Side-chain replacements in a nanobody against prophage PssSM-03

A helical tryptophan, accompanied by leucine, phenylalanine and several charged residues, marked the site examined on a protein of prophage PssSM-03, from Gammaproteobacteria. All structures and binding outcomes described here were predicted by computation, and none was measured.

Target sequence: MSTVFDMDLFLTGVLTGSHTTRQRHLRQAKAIQTAIAERWQRDNPWTWQRKHLSWFLNHHLNQHTQSTRYYYLLTMQLLTRRLGKSWQFNL

Starting nanobody: QLQLVESGGGLVQAGGSMRLSCAASRNTSSFVNGWHRQAPGKQRELVAKIEDDKPEYADSVKGRFTISRDNTKNTVYLQMNSLKVEDTAVYYCAALSFLERRHYWGQGTQVTVSS

The predicted pose of the binder on its target:
Amino acid sequence: MSTVFDMDLFLTGVLTGSHTTRQRHLRQAKAIQTAIAERWQRDNPWTWQRKHLSWFLNHHLNQHTQSTRYYYLLTMQLLTRRLGKSWQFNL
Amino acid sequence: QLQLVESGGGLVQAGGSMRLSCAASRNTSSFVNGWHRQAPGKQRELVAKIEDDKPEYADSVKGRFTISRDNTKNTVYLQMNSLKVEDTAVYYCAALSFLERRHYWGQGTQVTVSS
Repeated sequence: MSTVFDMDLFLTGVLTGSHTTRQRHLRQAKAIQTAIAERWQRDNPWTWQRKHLSWFLNHHLNQHTQSTRYYYLLTMQLLTRRLGKSWQFNL
Repeated sequence: QLQLVESGGGLVQAGGSMRLSCAASRNTSSFVNGWHRQAPGKQRELVAKIEDDKPEYADSVKGRFTISRDNTKNTVYLQMNSLKVEDTAVYYCAALSFLERRHYWGQGTQVTVSS
């Protein structure tokens, strides 16, 4: 059985806040995972580089409202923290 | 590597109880352990997870399911009470190690809840 890398387990311990907030982060992390996997064939976050997340921010979020883009940035910060990286991103 | 083997699945009547076990081939106390399920025609969903003895549950199972782990037996359990027909699924255990940067799955065990 082929399985996609388990983003639910990966974000355990860094998801905080209300249930709604945690579910939004998880949905957004899975969207980022899908986009990077489709473009770069990398569904495992431990294989990601800063350029993969920067690409997502610059190419997938132009159609979204400013508030949605901000929430995606927060999710990217959680992912970066879980990866043990110090990457920074600007809107 | 790490091998995960689920057991304890089977047929049970609605309202009944069942305990699933996930035996690991080595210690997973530093891992994030989880149970997922996949019903026919649906996407796989997280049911329960545990890291540092802090469990978390999907809303659909809160109060009915309990995840636990016995590090002396390298085994993670899912105690399922008050089972419903909609709990029918293949249940998978999973383990994720941040130290090793590796993700492991078991092969799954069928749970069927009849009315």

Residues were numbered sequentially along each chain, without an antibody numbering scheme. Initially, the binder's CDR3 loop covered target Trp46, Phe5, Leu9 and Phe10, its CDR2 met target Thr12, and its framework lay along the target's N-terminal stretch. Each round modified the running best, beginning with this design.

Round 1 put glutamine in place of Gly34 and glycine in place of Arg101, giving what was predicted to be a worse binder. Gly34, in CDR1, had grazed target Leu9, while Arg101, in CDR3, had rested against target Trp46. The variant could not be placed reliably and was dropped, with neither replacement separately accountable.

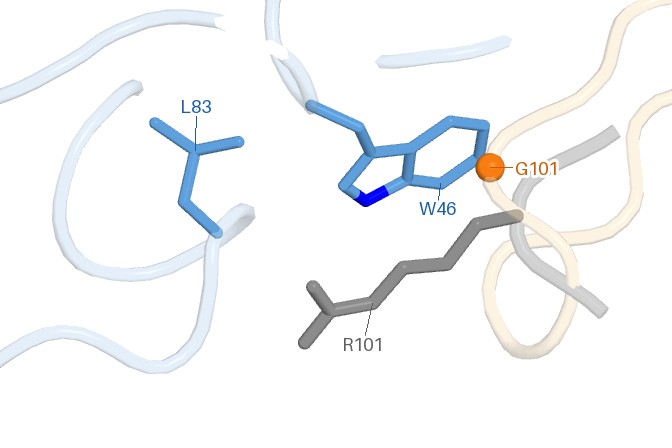
Glycine (orange) in place of Arg101 (gray), laid onto the earlier pose, with target Trp46 and Leu83 (blue). Each close-up shows one of several predicted models, with close polar atoms joined by dashes; the discussion ignores those that don't recur across predictions.

With tyrosine in place of Lys49 in round 2, predicted affinity increased. The CDR2 lysine had contacted target Leu9 and Thr12, hydrogen-bonding to Thr12 and the Asp8 backbone. Tyrosine lay against Thr12 and bonded to its backbone, and binder Leu46 also reached Thr12, although binder Val32 and Glu51 lost their packing there. The ring may have suited this surface, or removing the lysine may itself have helped. This variant became the running best.

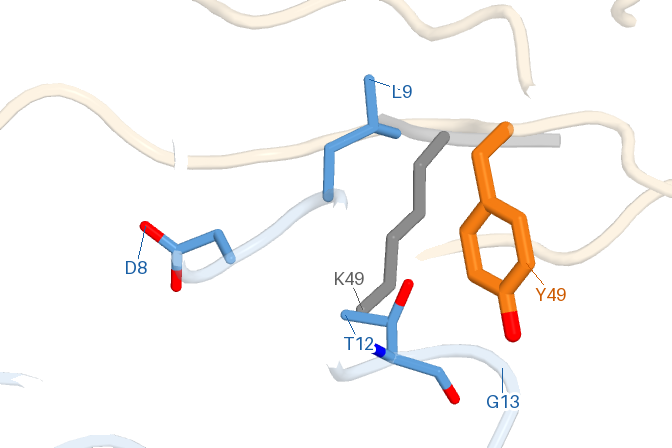
Tyrosine in place of Lys49, with target Asp8, Leu9, Thr12 and Gly13.

For the round 3 variant, with valine in place of Arg102, computed affinity declined sharply. This CDR3 arginine had only brushed target Trp46, so its contacts did not explain why the variant lacked a dependable pose. Arginine, which perhaps supported the loop's shape, was retained.

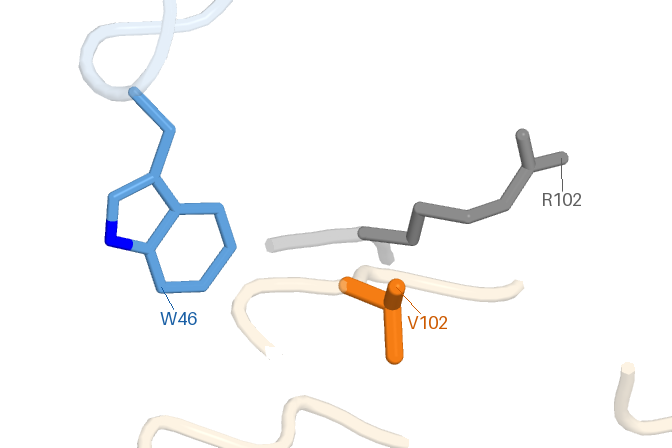
Valine in place of Arg102, with target Trp46.

Round 4 assessed leucine in place of Glu51, and modelled binding was on par with the running best. A salt bridge from CDR2 to target Arg82 gave way to a faint contact with target Thr12, and binder Tyr49 lost its backbone bond to that threonine. The bridge thus appeared dispensable, but the replacement was not adopted.

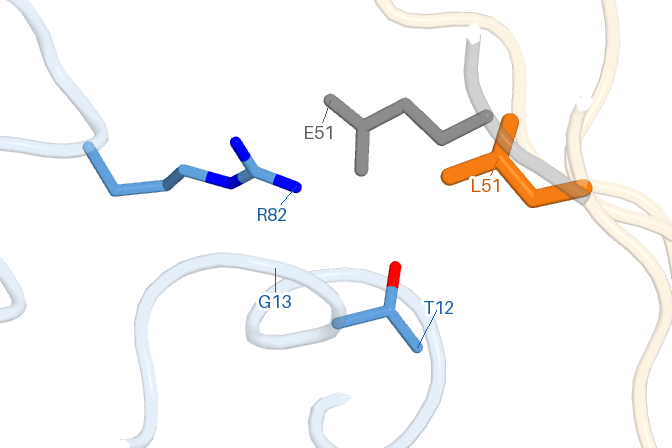
Leucine in place of Glu51, with target Thr12, Gly13 and Arg82.

In round 5, valine in place of Gly34 seemed inconsequential for predicted binding. Valine pressed against target Leu9, which glycine had scarcely reached, and the pose shifted. Among other changes, target Asp6 gained a salt bridge with binder Arg44 but lost its hydrogen bond with binder His36. Gains and losses may have cancelled, and glycine stayed.

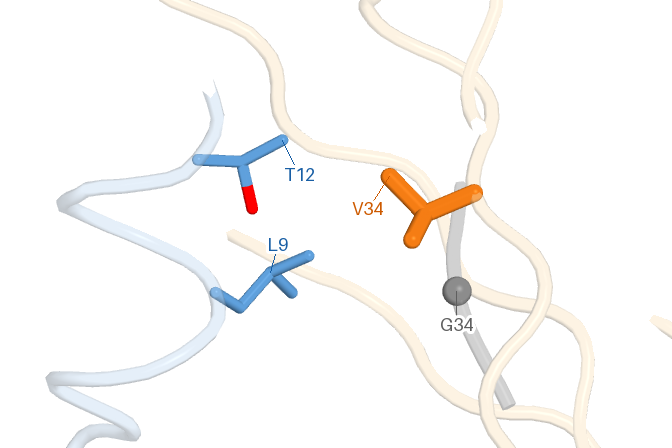
Valine in place of Gly34, with target Leu9 and Thr12.

Round 6 put glutamine in place of His103, giving a far better binder by prediction. Histidine at this CDR3 position had leaned on target Phe5. Glutamine kept that contact, packed against target Asp6 and hydrogen-bonded to its backbone, while binder His36 gained contact with target Leu9. The flexible amide plausibly reached a backbone group that the stiffer ring had missed in this pose. Glutamine was carried forward.

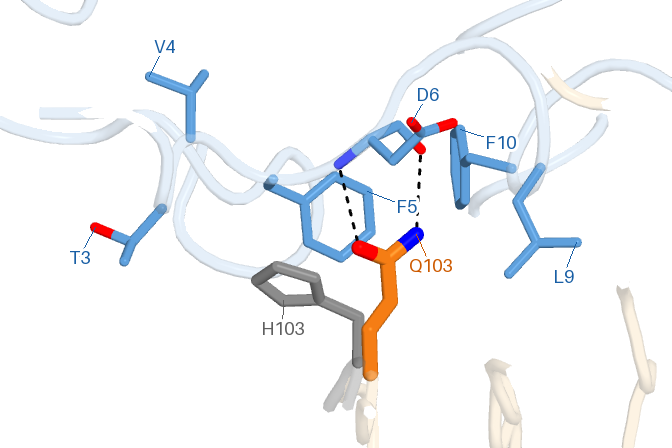
Glutamine in place of His103, with target residues including Phe5, Asp6 and Leu9.

With phenylalanine in place of Ser97 in round 7, expected affinity fell steeply. Both side chains made only marginal contact from CDR3 to target Trp46, which left the loss unexplained. The loop may have accommodated a bulky ring poorly, and serine was kept.

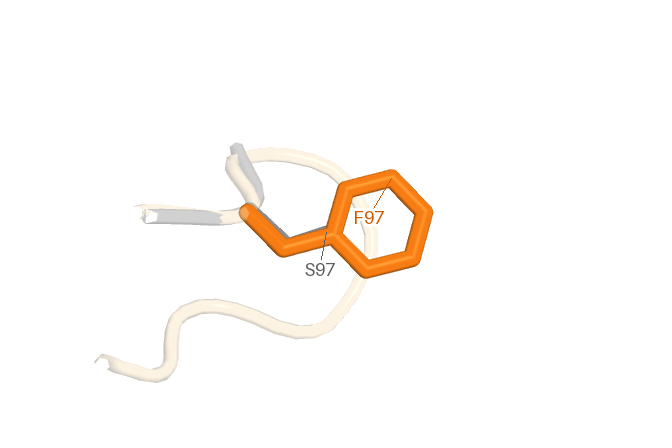
Phenylalanine in place of Ser97, with no target residue near enough to draw.

For the round 8 variant, with glutamate in place of Gly34, predicted affinity declined greatly. No reliable pose emerged, and glycine remained. Since valine had been tolerated, the likely difficulty was a longer, charged side chain beside hydrophobic target Leu9, a reading also compatible with the long, polar glutamine of round 1.

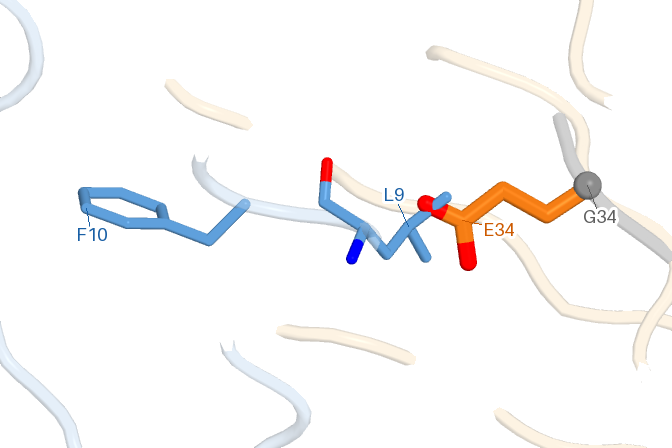
Glutamate in place of Gly34, laid onto the earlier pose, with target Leu9 and Phe10.

Round 9 examined aspartate in place of Tyr49, and computed binding roughly matched the running best. Like tyrosine, aspartate touched and hydrogen-bonded to target Thr12, and binder Asp59 gained a bond to target His19. An aromatic ring therefore seemed unnecessary here, although tyrosine stayed.

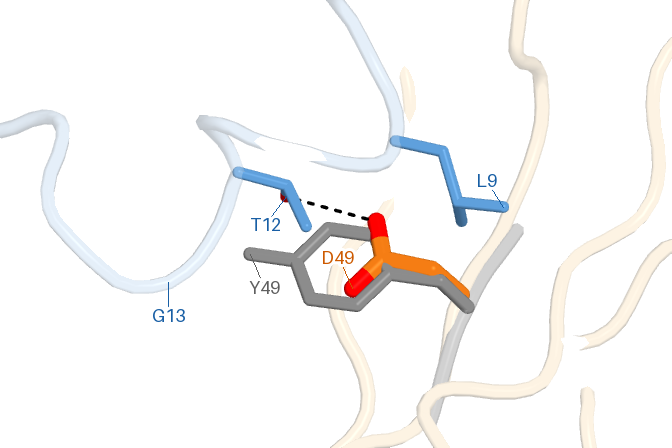
Aspartate in place of Tyr49, with target Leu9, Thr12 and Gly13.

In round 10, leucine in place of Glu51 together with glutamate in place of Phe98 appeared favorable to predicted binding. Leu51 gave up the salt bridge to target Arg82 and only skimmed target Thr12 and Gly13. In CDR3, where phenylalanine had lain against target Trp46 and Arg82, Glu98 kept the tryptophan contact and took over the bridge. Leucine alone had been neutral in an earlier background, which pointed to Glu98 or the combination as the source of the gain. Both replacements entered the running best.

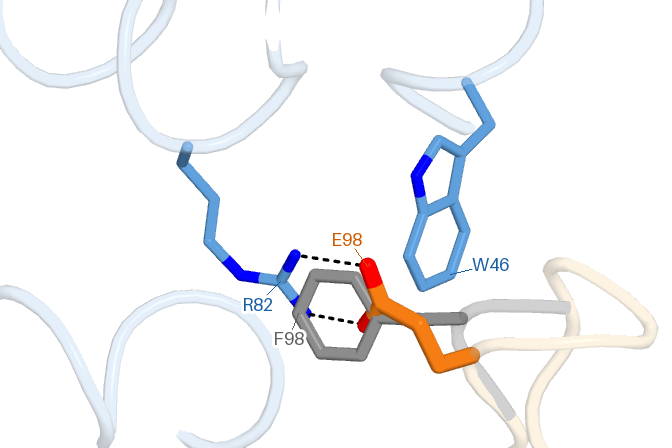
Glutamate in place of Phe98, with target Trp46 and Arg82.

Round 11 put tyrosine in place of Leu96, a change predicted to be neutral. The CDR3 leucine had sat against target Leu9 and Trp46, whereas tyrosine spanned target Phe5, Leu9 and Phe10 and hydrogen-bonded to Trp46. The patch apparently accepted either large side chain without rewarding the added contacts, and leucine was retained.

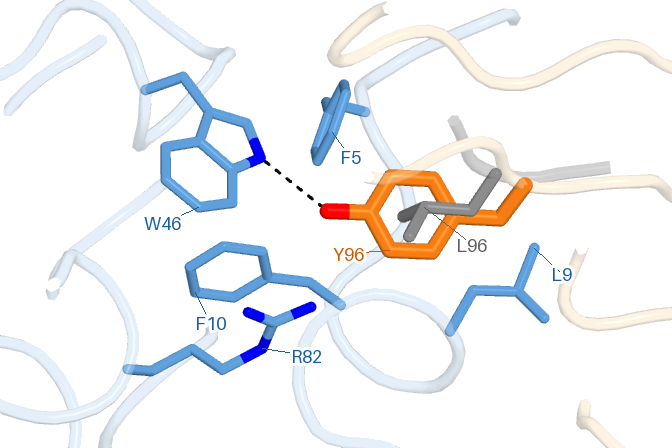
Tyrosine in place of Leu96, with target Phe5, Leu9, Phe10, Trp46 and Arg82.

With serine in place of Ala95 in round 12, modelled affinity stayed about level. Both small residues, at the start of CDR3, were barely within reach of target Leu9, and the hydroxyl found no target partner. Alanine was kept.

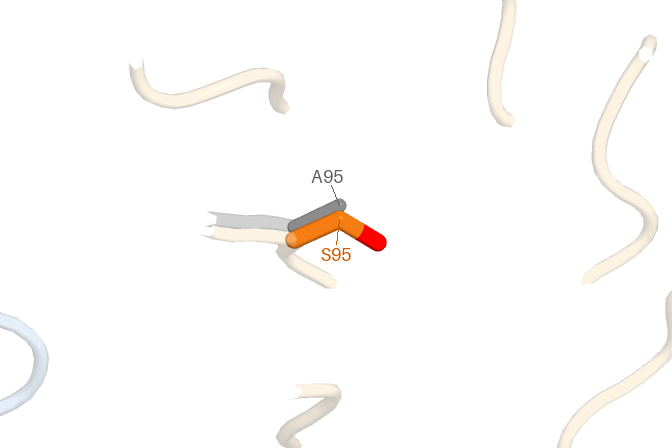
Serine in place of Ala95, with no target residue near enough to draw.

For the round 13 variant, with valine in place of Arg101, predicted affinity dropped sharply. Arginine had packed against target Trp46 and made a backbone hydrogen bond to target Asn44, whereas the variant had no trustworthy pose. A short, branched side chain probably could not cover the indole ring as arginine had, and glycine in round 1 may have shared that shortcoming. Arginine remained.

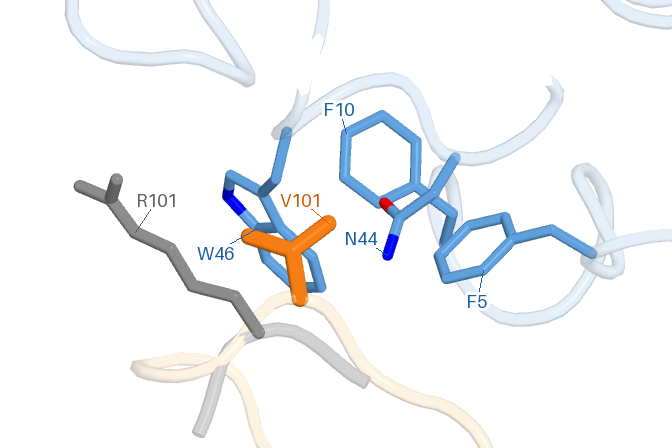
Valine in place of Arg101, laid onto the earlier pose, with target Phe5, Phe10, Asn44 and Trp46.

Round 14 assessed glycine in place of Leu96 with tyrosine in place of Arg101, and computed binding was weaker than that of the running best. Tyrosine preserved the contacts with target Asn44 and Trp46, but glycine lost Trp46 and hardly met target Leu9. Lost hydrophobic packing was a plausible cause, although neither replacement was tested alone. Both were discarded.

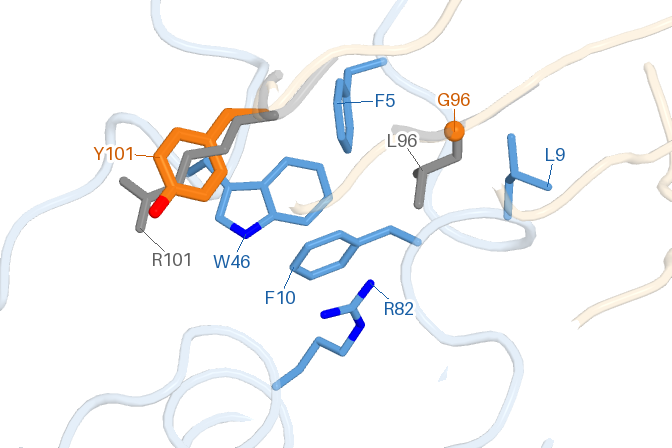
Glycine in place of Leu96 and tyrosine in place of Arg101, with target residues including Leu9 and Trp46.

In round 15, tyrosine in place of Leu51 seemed unfavorable to modelled binding. Leucine had lightly touched target Thr12 and Gly13, while tyrosine held no consistent contact. So small a difference explained little, though the ring may have fitted poorly. Leucine stayed.

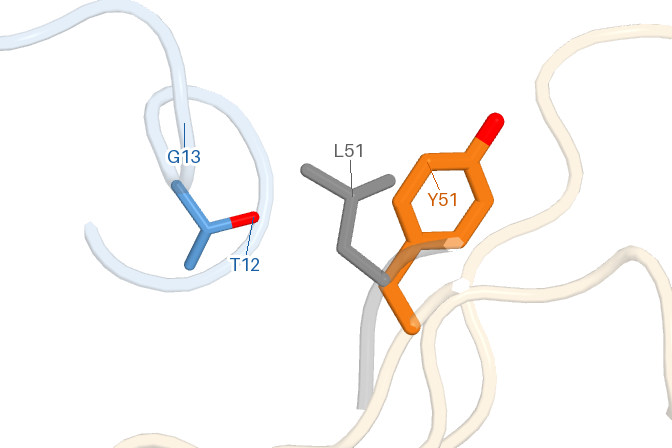
Tyrosine in place of Leu51, with target Thr12 and Gly13.

Round 16 put phenylalanine in place of Glu98 and glutamate in place of Arg102, giving a predicted worse binder. Phenylalanine contacted target Trp46 and Arg82 but could not form the salt bridge. Glu102 lost the arginine's slight contacts with target Phe5 and Asn44, and binder Arg101 lost its backbone bond to Asn44. Either replacement could have contributed, and neither was kept.

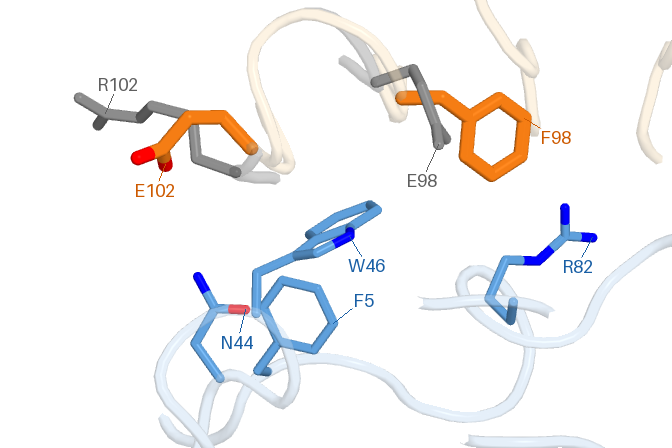
Phenylalanine in place of Glu98 and glutamate in place of Arg102, with target Phe5, Asn44, Trp46 and Arg82.

With asparagine in place of Tyr49 in round 17, expected affinity held steady. Asparagine hydrogen-bonded to target Thr12 without the ring's packing, while binder Glu56 bonded to the target Gly13 backbone and binder Asp59 to target His19. Tyrosine was retained, but its similarity in outcome to aspartate and asparagine suggested that round 2 had benefited mainly from removing lysine.

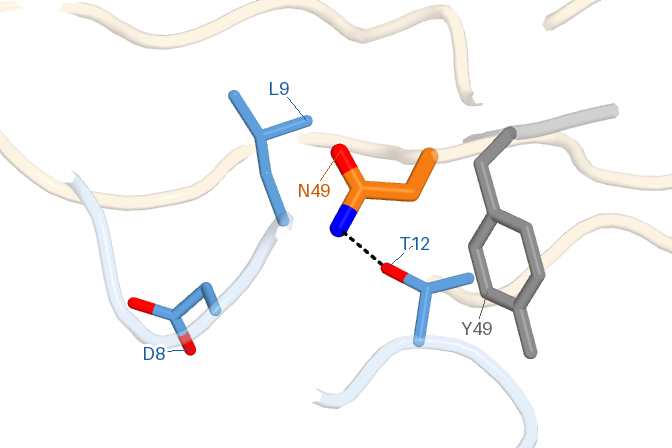
Asparagine in place of Tyr49, with target Asp8, Leu9 and Thr12.

The best design overall was that of round 10, carrying Tyr49, Leu51, Glu98 and Gln103. Its interface was modelled with confidence, and it was predicted to bind far better than the start.

Final nanobody: QLQLVESGGGLVQAGGSMRLSCAASRNTSSFVNGWHRQAPGKQRELVAYILDDKPEYADSVKGRFTISRDNTKNTVYLQMNSLKVEDTAVYYCAALSELERRQYWGQGTQVTVSS

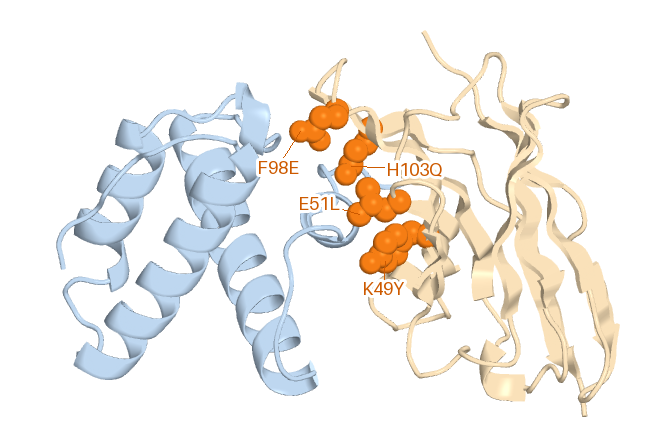
The final complex, with the target in pale blue, the binder in pale orange and side chains differing from the start as orange spheres.

Taken together, the predictions favored a binder that surrounded target Trp46 from CDR3. This meant a large residue such as leucine or tyrosine at 96, also covering target Leu9, arginine at 101, and glutamate at 98 paired with target Arg82, the last accompanied by leucine at 51. They also favored glutamine at 103, bonded to the target Asp6 backbone, and a neutral or acidic hydrogen-bonding residue at 49 facing target Thr12. Framework His36, Arg44, Leu46, Tyr92 and Trp105 held the target's N-terminal stretch but were not varied. The predictions argued against glutamate at binder position 34, lysine at 49, tyrosine at 51, phenylalanine at 97 and valine at 101 or 102, even though several of these positions scarcely contacted the target.